An antibody Fv against a multi-ubiquitin domain-containing protein

The target, a multi-ubiquitin domain-containing protein from Actinomycetes, or possibly one domain of it: MSAIHTSADIDDPSGRHPGEQRTEFVFDVDGTTYEHNHPTITGAEIMAIAGISSSNGLIQILPDGTRKTIAPDETVHLVPGAQFKRRPRFKRG

The starting Fv: VH: EVQLLESGGGLVQPGGSLRLSCAVSGITLSKYIMNWVRQAPGKGLEWIGIIFESDLTFYATWAKGRFTISRDNSKNTVYLQMNSLRAEDTAVYYCARNGKGLSSIFVFDLWGQGTLVTVSS VL: DIQMTQSPSSVSASVGDRVTITCQSSPSIDDDELSWYQQKPGKAPKLLIYEADTLQSGVPSRFSGSGSGTDFTLTISSLQPEDFATYYCGGEDNNPPQMTFGGGTKVEIK

The two are predicted to dock like this:
């Protein structure tokens, strides 16, 4: 399931069944909101969903404004307001 | 010792379906990114798809719609479901593990021995 | 999609020779996105080098990798009898996640 964020309306696995618990967690990458089906996510999963090269790297912006580099195999807990950015990369010519 | 062991290969007719298994021992499967790769006789390696720790999957364009990767962490096993099989799907099918602690998600540091699928009438 | 063009398709060499295999990506890829694999007949592939130039644990130091951007090289500094095999590069992309192998280079004893 690639980063699908798009569509409850089209491929919606709509029709929550009685007794089924829907759990969704959200996060933001470079201003775009995504959903995830688990309270944790790895750096590699965030980058795959957002289309970020794994070699580019990923930064989390914490609530206090602190910037933290997220390794690909690092597990992140998706608390409300979880916010990420692709790591700025400057290639020297 | 960490090992990956594919099984479920065999002879199948065109249009048929087959499910391959990759039994994982020596590690906890739920903590790893896993891939399937195939190799037709006498040919090169061809990536099929990837499954992440959360079961998020991505596939090669040619595999999309016909092949599905899944896993059962309670059995420490990854699966490849193949549908609508064709003669060109004849190949050895490998599962492969992505290494930990790397900046890349396609570094296959451990491979299974492979299982042969032959699609022939 | 990334295209990985590997050359030569085969090479005949003697024990002790220096062997060089190249892989060219289109479009260019980051160094972290290139790996090299060895496959002996009847066996699964084995990782040799990742991130273009980092040797996997247990791989002999006669193997080395180099390159960046579009051009990558695997070098065997002094070919040994156990090095007769087929070698593959692999290039990755993450938009969407995908992996492409080169066509392979068969190294044969002369």
């Amino acid at each position: 399931m690639s980063a699908i964020h798009t569509s409850a309306d089209i491929d919606d696995p709509s029709g929550r069944h009685p007794g089924e618990q829907r759990t969704e967690f959200v996060f933001d990458v470079d201003g775009t909101t995504y959903e995830h089906n688990h309270p944790t996510i790895t750096g590699a999963e965030i980058m795959a969903i957002a289309g970020i090269s794994s070699s580019n790297g990923l930064i989390q912006i914490l609530p206090d404004g602190t910037r933290k580099t997220i390794a690909p195999d690092e597990t992140v807990h998706l608390v409300p307001g979880a916010q990420f950015k692709r790591r700025p990369r400057f290639k020297r010519g | 010792e960490v090992q990956l062991l594919e099984s479920g290969g065999g002879l199948v007719q065109p249009g048929g379906s087959l499910r391959l298994s990759c039994a994982v021992s020596g590690i906890t499967l739920s903590k790893y990114i896993m891939n399937w790769v195939r190799q037709a006789p006498g040919k090169g390696l061809e990536w099929i798809g990837i499954i992440f720790e959360s079961d998020l999957t991505f596939y090669a364009t040619w595999a999309k719609g016909r092949f599905t990767i899944s896993r059962d962490n309670s059995k420490n096993t990854v699966y490849l479901q193949m549908n609508s099989l064709r003669a060109e799907d004849t190949a050895v099918y490998y599962c492969a593990r992505n290494g930990k602690g790397l900046s890349s998600i396609f570094v296959f540091d451990l491979w299974g021995q492979g299982t042969l699928v032959t699609v022939s009438s | 999609d990334i295209q990985m063009t590997q050359s030569p398709s085969s090479v005949s060499a003697s024990v002790g020779d220096r062997v060089t295999i190249t892989c060219q990506s289109s479009p260019s890829i980051d160094d972290d996105e290139l790996s090299w694999y060895q496959q002996k007949p009847g066996k699964a592939p084995k990782l040799l080098i990742y991130e273009a130039d980092t040797l996997q644990s247990g791989v002999p130091s006669r193997f080395s990798g180099s390159g960046s951007g579009t051009d990558f090289t695997l070098t065997i500094s002094s070919l040994q009898p156990e090095d007769f095999a087929t070698y593959y590069c692999g290039g990755e992309d993450n938009n969407p996640p995908q992996m492409t192998f080169g066509g392979g280079t068969k190294v044969e004893i002369k």

The site centres on a target helix bearing A44, E45, A48 and I49, with strand residues such as H36 and T42 nearby and a loop running from G51 to S55. The heavy-chain CDR-H2 covers the helix, CDR-H3 reaches target S54 and D73, and the light chain mainly meets the loop. Residues are numbered sequentially along each chain. The structures here are computed, and every effect on binding is a prediction drawn from them rather than a measurement.

Each mutant is made from, and compared with, the best design so far, called the reference. At first this is the starting Fv.

The heavy-chain L56F mutant is predicted to be a weaker binder than the reference. In CDR-H2, the leucine rests against target I49. Phenylalanine keeps that contact and reaches target H36 and E45 as well, but the Fv shifts on the target. The larger ring may fit only by disturbing the surrounding interface, and leucine stays.

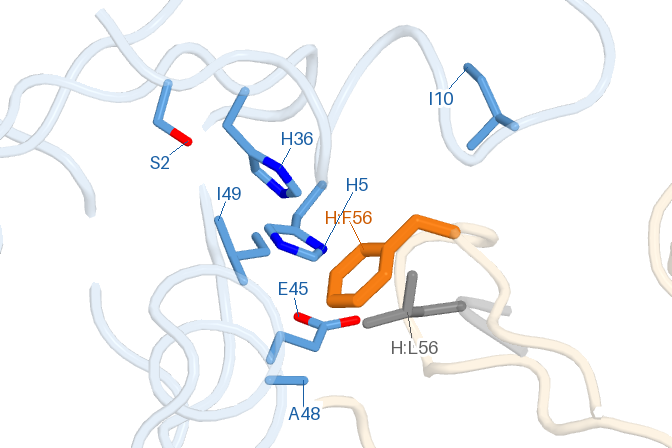
Heavy-chain L56F near target H36, E45 and I49, with the old side chain gray, the new one orange and target residues blue. Here and below, any dashes link polar atoms that lie close in one sampled model; the discussion ignores those that don't recur across predictions.

Modelled with the target, the heavy-chain F52Y mutant appears to bind far more weakly. The phenylalanine, also in CDR-H2, lies across target A44, E45 and A48, where the small alanines let a ring approach the helix closely. With tyrosine the Fv has no reliable placement. There may be no room or partner for the added hydroxyl, though no contacts are available to confirm this.

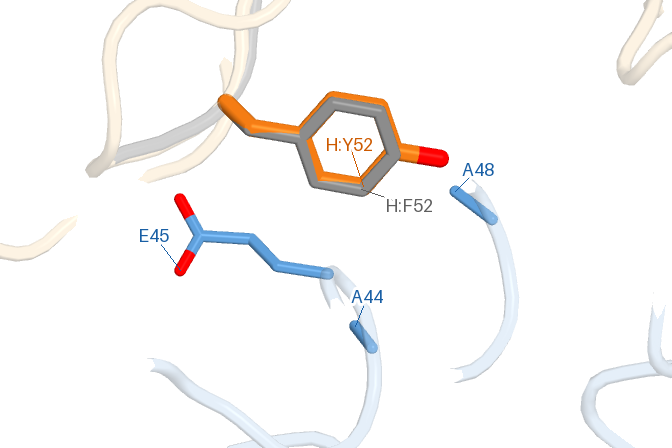
Heavy-chain F52Y, laid onto the reference pose, with target A44, E45 and A48.

For heavy-chain F52G, the prediction is that binding worsens greatly. Glycine removes the whole side chain that covers target A44, E45 and A48, and the model settles on no trustworthy complex. Lost nonpolar packing is a likely cause, perhaps compounded by a more flexible backbone.

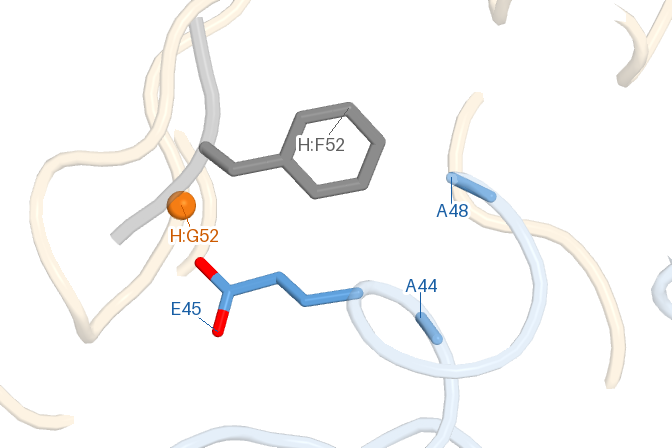
Heavy-chain F52G beside target A44, E45 and A48.

The heavy-chain F52P mutant is expected to be a much weaker binder than the reference. Its position on the target is uncertain. Proline is nonpolar, but its small ring closes onto its own backbone, so it probably cannot cover the target helix as phenylalanine does and may also distort CDR-H2.

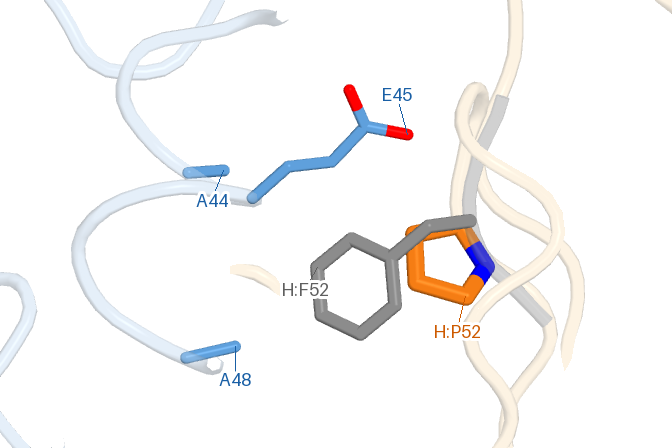
Heavy-chain F52P, superimposed on the reference pose, with target A44, E45 and A48.

In the model, the heavy-chain G101T mutant seems a far weaker binder. This CDR-H3 glycine hydrogen-bonds through its backbone to target D73, and with threonine no dependable pose emerges. Glycine fits tight spaces and backbone angles that a branched residue cannot, and either property could be what lets the loop reach the target here.

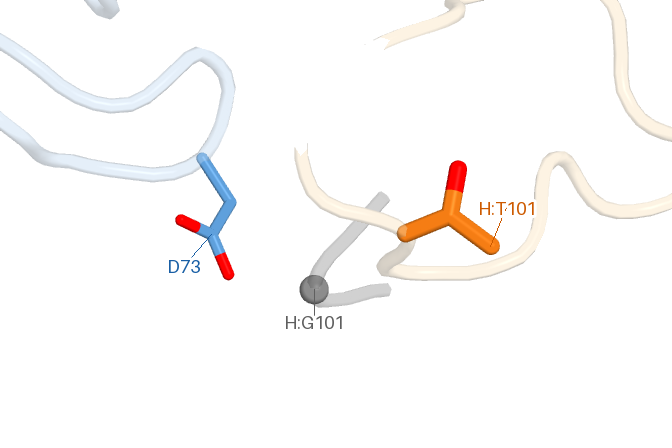
Heavy-chain G101T beside target D73.

With heavy-chain F52S, predicted binding worsens. Serine touches and hydrogen-bonds to target E45 but gives up A44 and A48, and the Fv moves. In the new pose, heavy-chain S54 hydrogen-bonds to target H36 and touches H38, heavy-chain L56 meets target H36, and light-chain N94 loses its packing against target S53. The new contacts apparently do not make up for the missing ring.

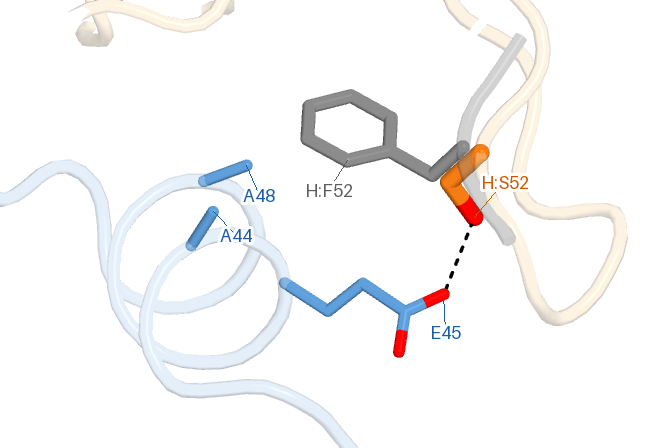
Heavy-chain F52S with target A44, E45 and A48.

The heavy-chain F52K mutant is computed to be a far weaker binder than the reference. Lysine could in principle pair with target E45, but the complex cannot be modelled with confidence. A flexible, charged chain is presumably a poor replacement for a flat ring over target A44 and A48. The starting Fv remains the reference.

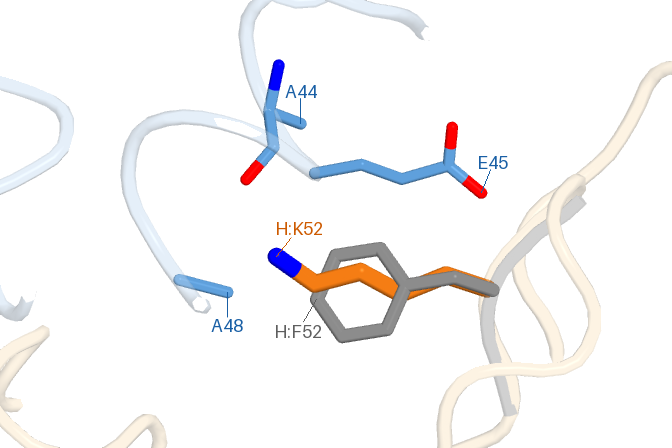
Heavy-chain F52K, placed in the reference pose, with target A44, E45 and A48.

Modelled in the complex, the heavy-chain I33V mutant seems about the same as a binder. The CDR-H1 isoleucine only grazes target A44, and the shorter valine has no consistent contact with the target. There appears to be little to lose by this trimming, and the substitution is not kept.

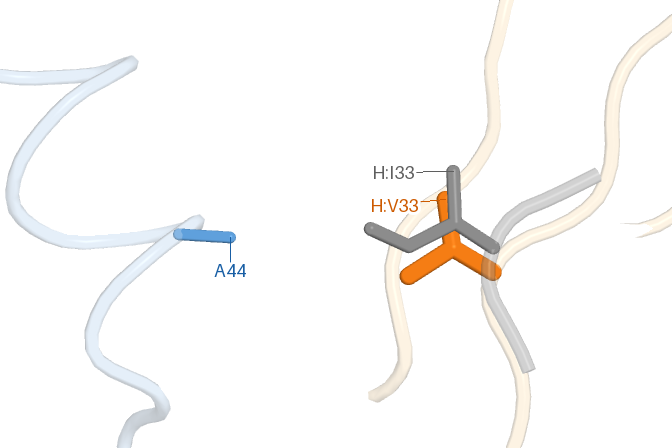
Heavy-chain I33V near target A44.

For light-chain N94S, the prediction is that binding improves. In CDR-L3, the asparagine hydrogen-bonds to the backbone of target M47 and I52 and lies against I52 and S53. Serine retains only the contact with S53, while the neighbouring light-chain N95 now touches target G51. A smaller residue may let the loops settle together more comfortably, even at the cost of hydrogen bonds. This mutant becomes the reference.

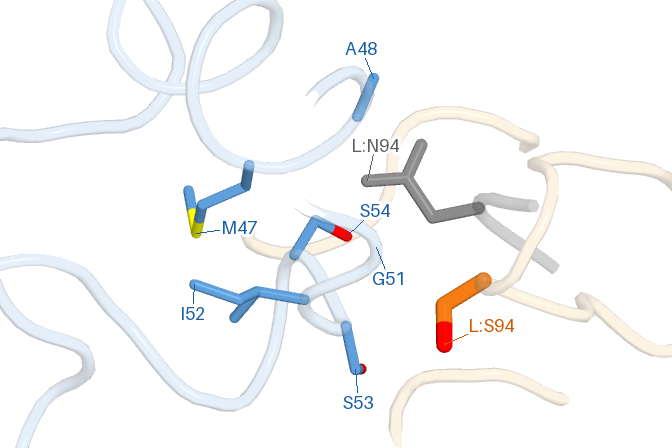
Light-chain N94S with target M47, G51, I52 and S53.

The light-chain S94I mutant is predicted to be a much weaker binder than this new reference. Isoleucine extends the contact from target S53 to G51 and I52. However, light-chain N95 loses target G51, and heavy-chain S103 loses both its packing and its backbone hydrogen bond with target S55. Taken with asparagine, this suggests that bulk at position 94 is paid for by neighbouring contacts. Serine stays.

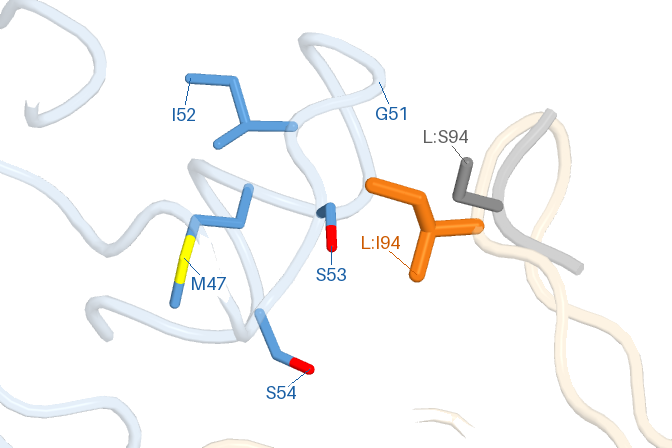
Light-chain S94I with target G51, I52 and S53, the reference laid onto the mutant's pose.

Modelled with the target, the heavy-chain S54H mutant appears to be a stronger binder. This CDR-H2 serine hydrogen-bonds to target E45 through its side chain and backbone. Histidine preserves that bonding, adds hydrogen bonds to the side chain and backbone of target T40, and nestles among H36, H38, T40, I41 and E45. Heavy-chain E53 also gains packing against target T42. The polar ring seems to fill space that serine leaves empty while still satisfying its partners. The substitution joins light-chain N94S in the reference.

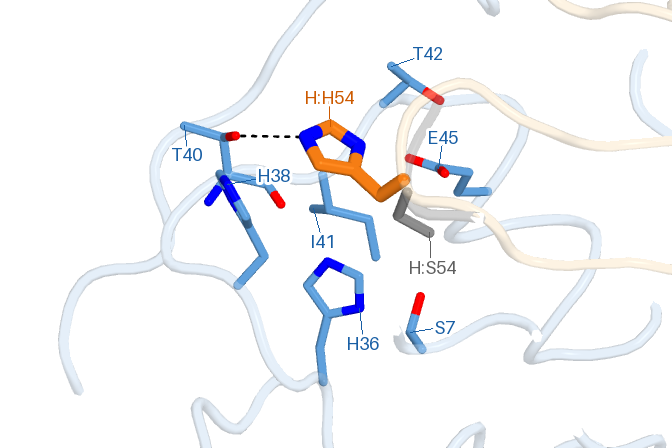
Heavy-chain S54H with target H36, H38, T40, I41 and E45, the reference laid onto the mutant's pose.

With light-chain N95P, computed binding improves. The CDR-L3 asparagine touches only target G51, whereas proline lies along G51, I52 and S53. Heavy-chain I105 gains packing against target S54, as does light-chain E33 against target S55. In exchange, heavy-chain F52 loses target A48, and heavy-chain S103 loses its backbone hydrogen bonds to target S54 and S55. Proline may help by holding CDR-L3 in a shape that matches the target loop. It is carried forward.

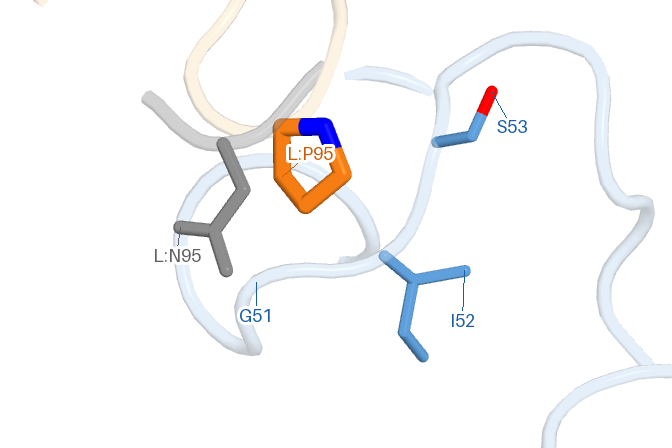
Light-chain N95P beside target G51, I52 and S53.

The light-chain D30R mutant is expected to bind about as well as the reference. The CDR-L1 aspartate forms a salt bridge with target R89. Arginine instead places a like charge near R89 and hydrogen-bonds to target S55. The new bond may offset the loss, or the salt bridge may contribute little to begin with. The reference keeps aspartate.

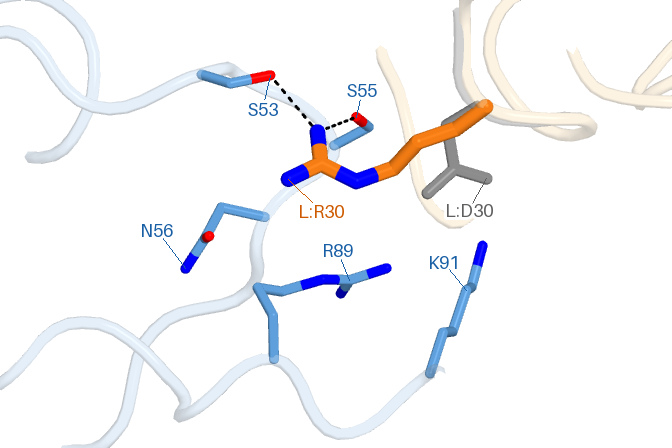
Light-chain D30R with target S55 and R89, the reference laid onto the mutant's pose.

In the modelled complex, the heavy-chain I105F mutant seems a weaker binder. The CDR-H3 isoleucine sits against target S54. Phenylalanine adds target A44 and M47, and heavy-chain F52 regains target A48. These gains do not explain the outcome, although crowding by the ring is one possibility. Isoleucine is retained.

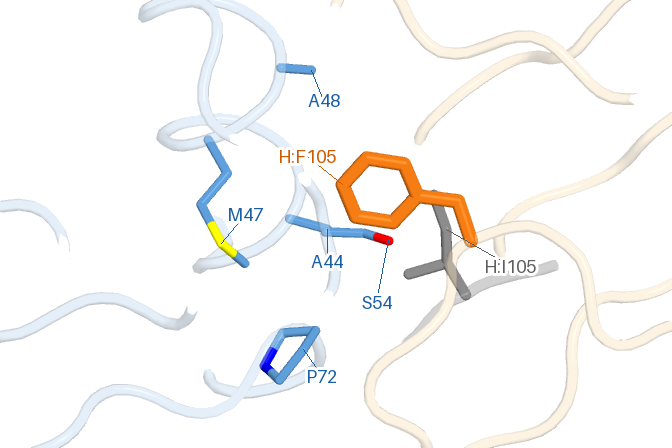
Heavy-chain I105F with target A44, M47, A48 and S54.

For heavy-chain F58Y, the prediction is that binding roughly holds. Either ring at this CDR-H2 position rests on target A48, and tyrosine adds a hydrogen bond to that residue's backbone. The bond may simply repay the cost of taking the hydroxyl out of water. The substitution is not adopted.

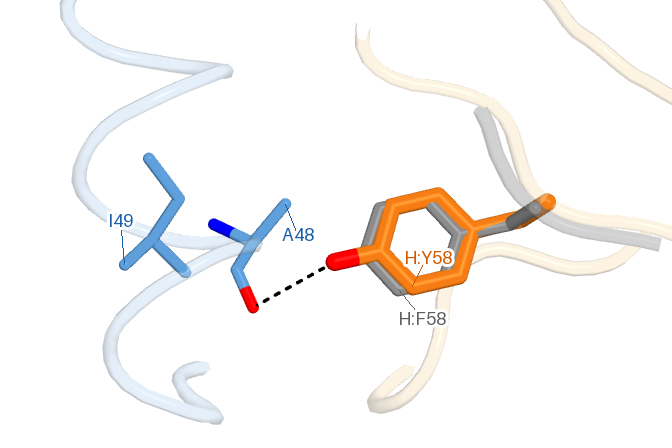
Heavy-chain F58Y beside target A48 and I49.

The best design overall carries light-chain N94S + light-chain N95P + heavy-chain S54H. It is predicted to bind far better than the starting Fv, and its interface is modelled with confidence. In that complex, light-chain S94 also hydrogen-bonds to the backbone of target S54.

The final Fv: VH: EVQLLESGGGLVQPGGSLRLSCAVSGITLSKYIMNWVRQAPGKGLEWIGIIFEHDLTFYATWAKGRFTISRDNSKNTVYLQMNSLRAEDTAVYYCARNGKGLSSIFVFDLWGQGTLVTVSS VL: DIQMTQSPSSVSASVGDRVTITCQSSPSIDDDELSWYQQKPGKAPKLLIYEADTLQSGVPSRFSGSGSGTDFTLTISSLQPEDFATYYCGGEDSPPPQMTFGGGTKVEIK

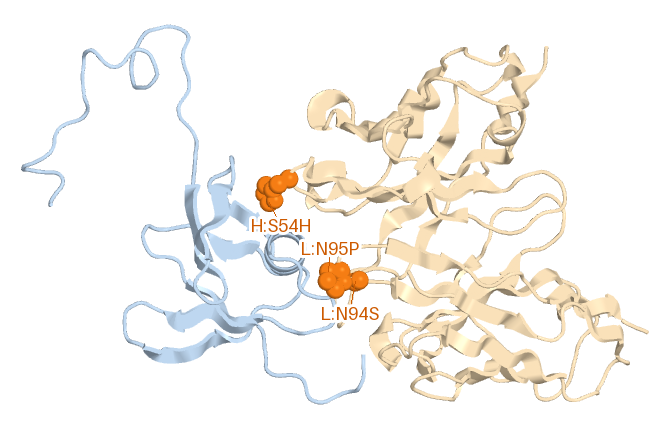
The whole final complex, with the target pale blue, the Fv pale orange and the side chains that differ from the start as orange spheres.

For this target, the predictions favor phenylalanine at heavy-chain 52, over target A44 and E45, and glycine at heavy-chain 101, with its backbone bonded to target D73. At heavy-chain 54 they favor histidine, a ring that both packs and hydrogen-bonds between target T40 and E45. Against the target loop from G51 to S55, they favor a small serine at light-chain 94 followed by proline at 95. Light-chain E33 and E92 supply hydrogen bonds to that loop's serines, though neither is tested by substitution.

The predictions argue against replacing heavy-chain F52, even with tyrosine, against threonine at heavy-chain 101, and against extra bulk at heavy-chain 56, heavy-chain 105 or light-chain 94. They are indifferent to the substitutions tried at heavy-chain 33, heavy-chain 58 and light-chain 30. Touching more of the target is not enough in these models, which appear to favor side chains that fit the available space.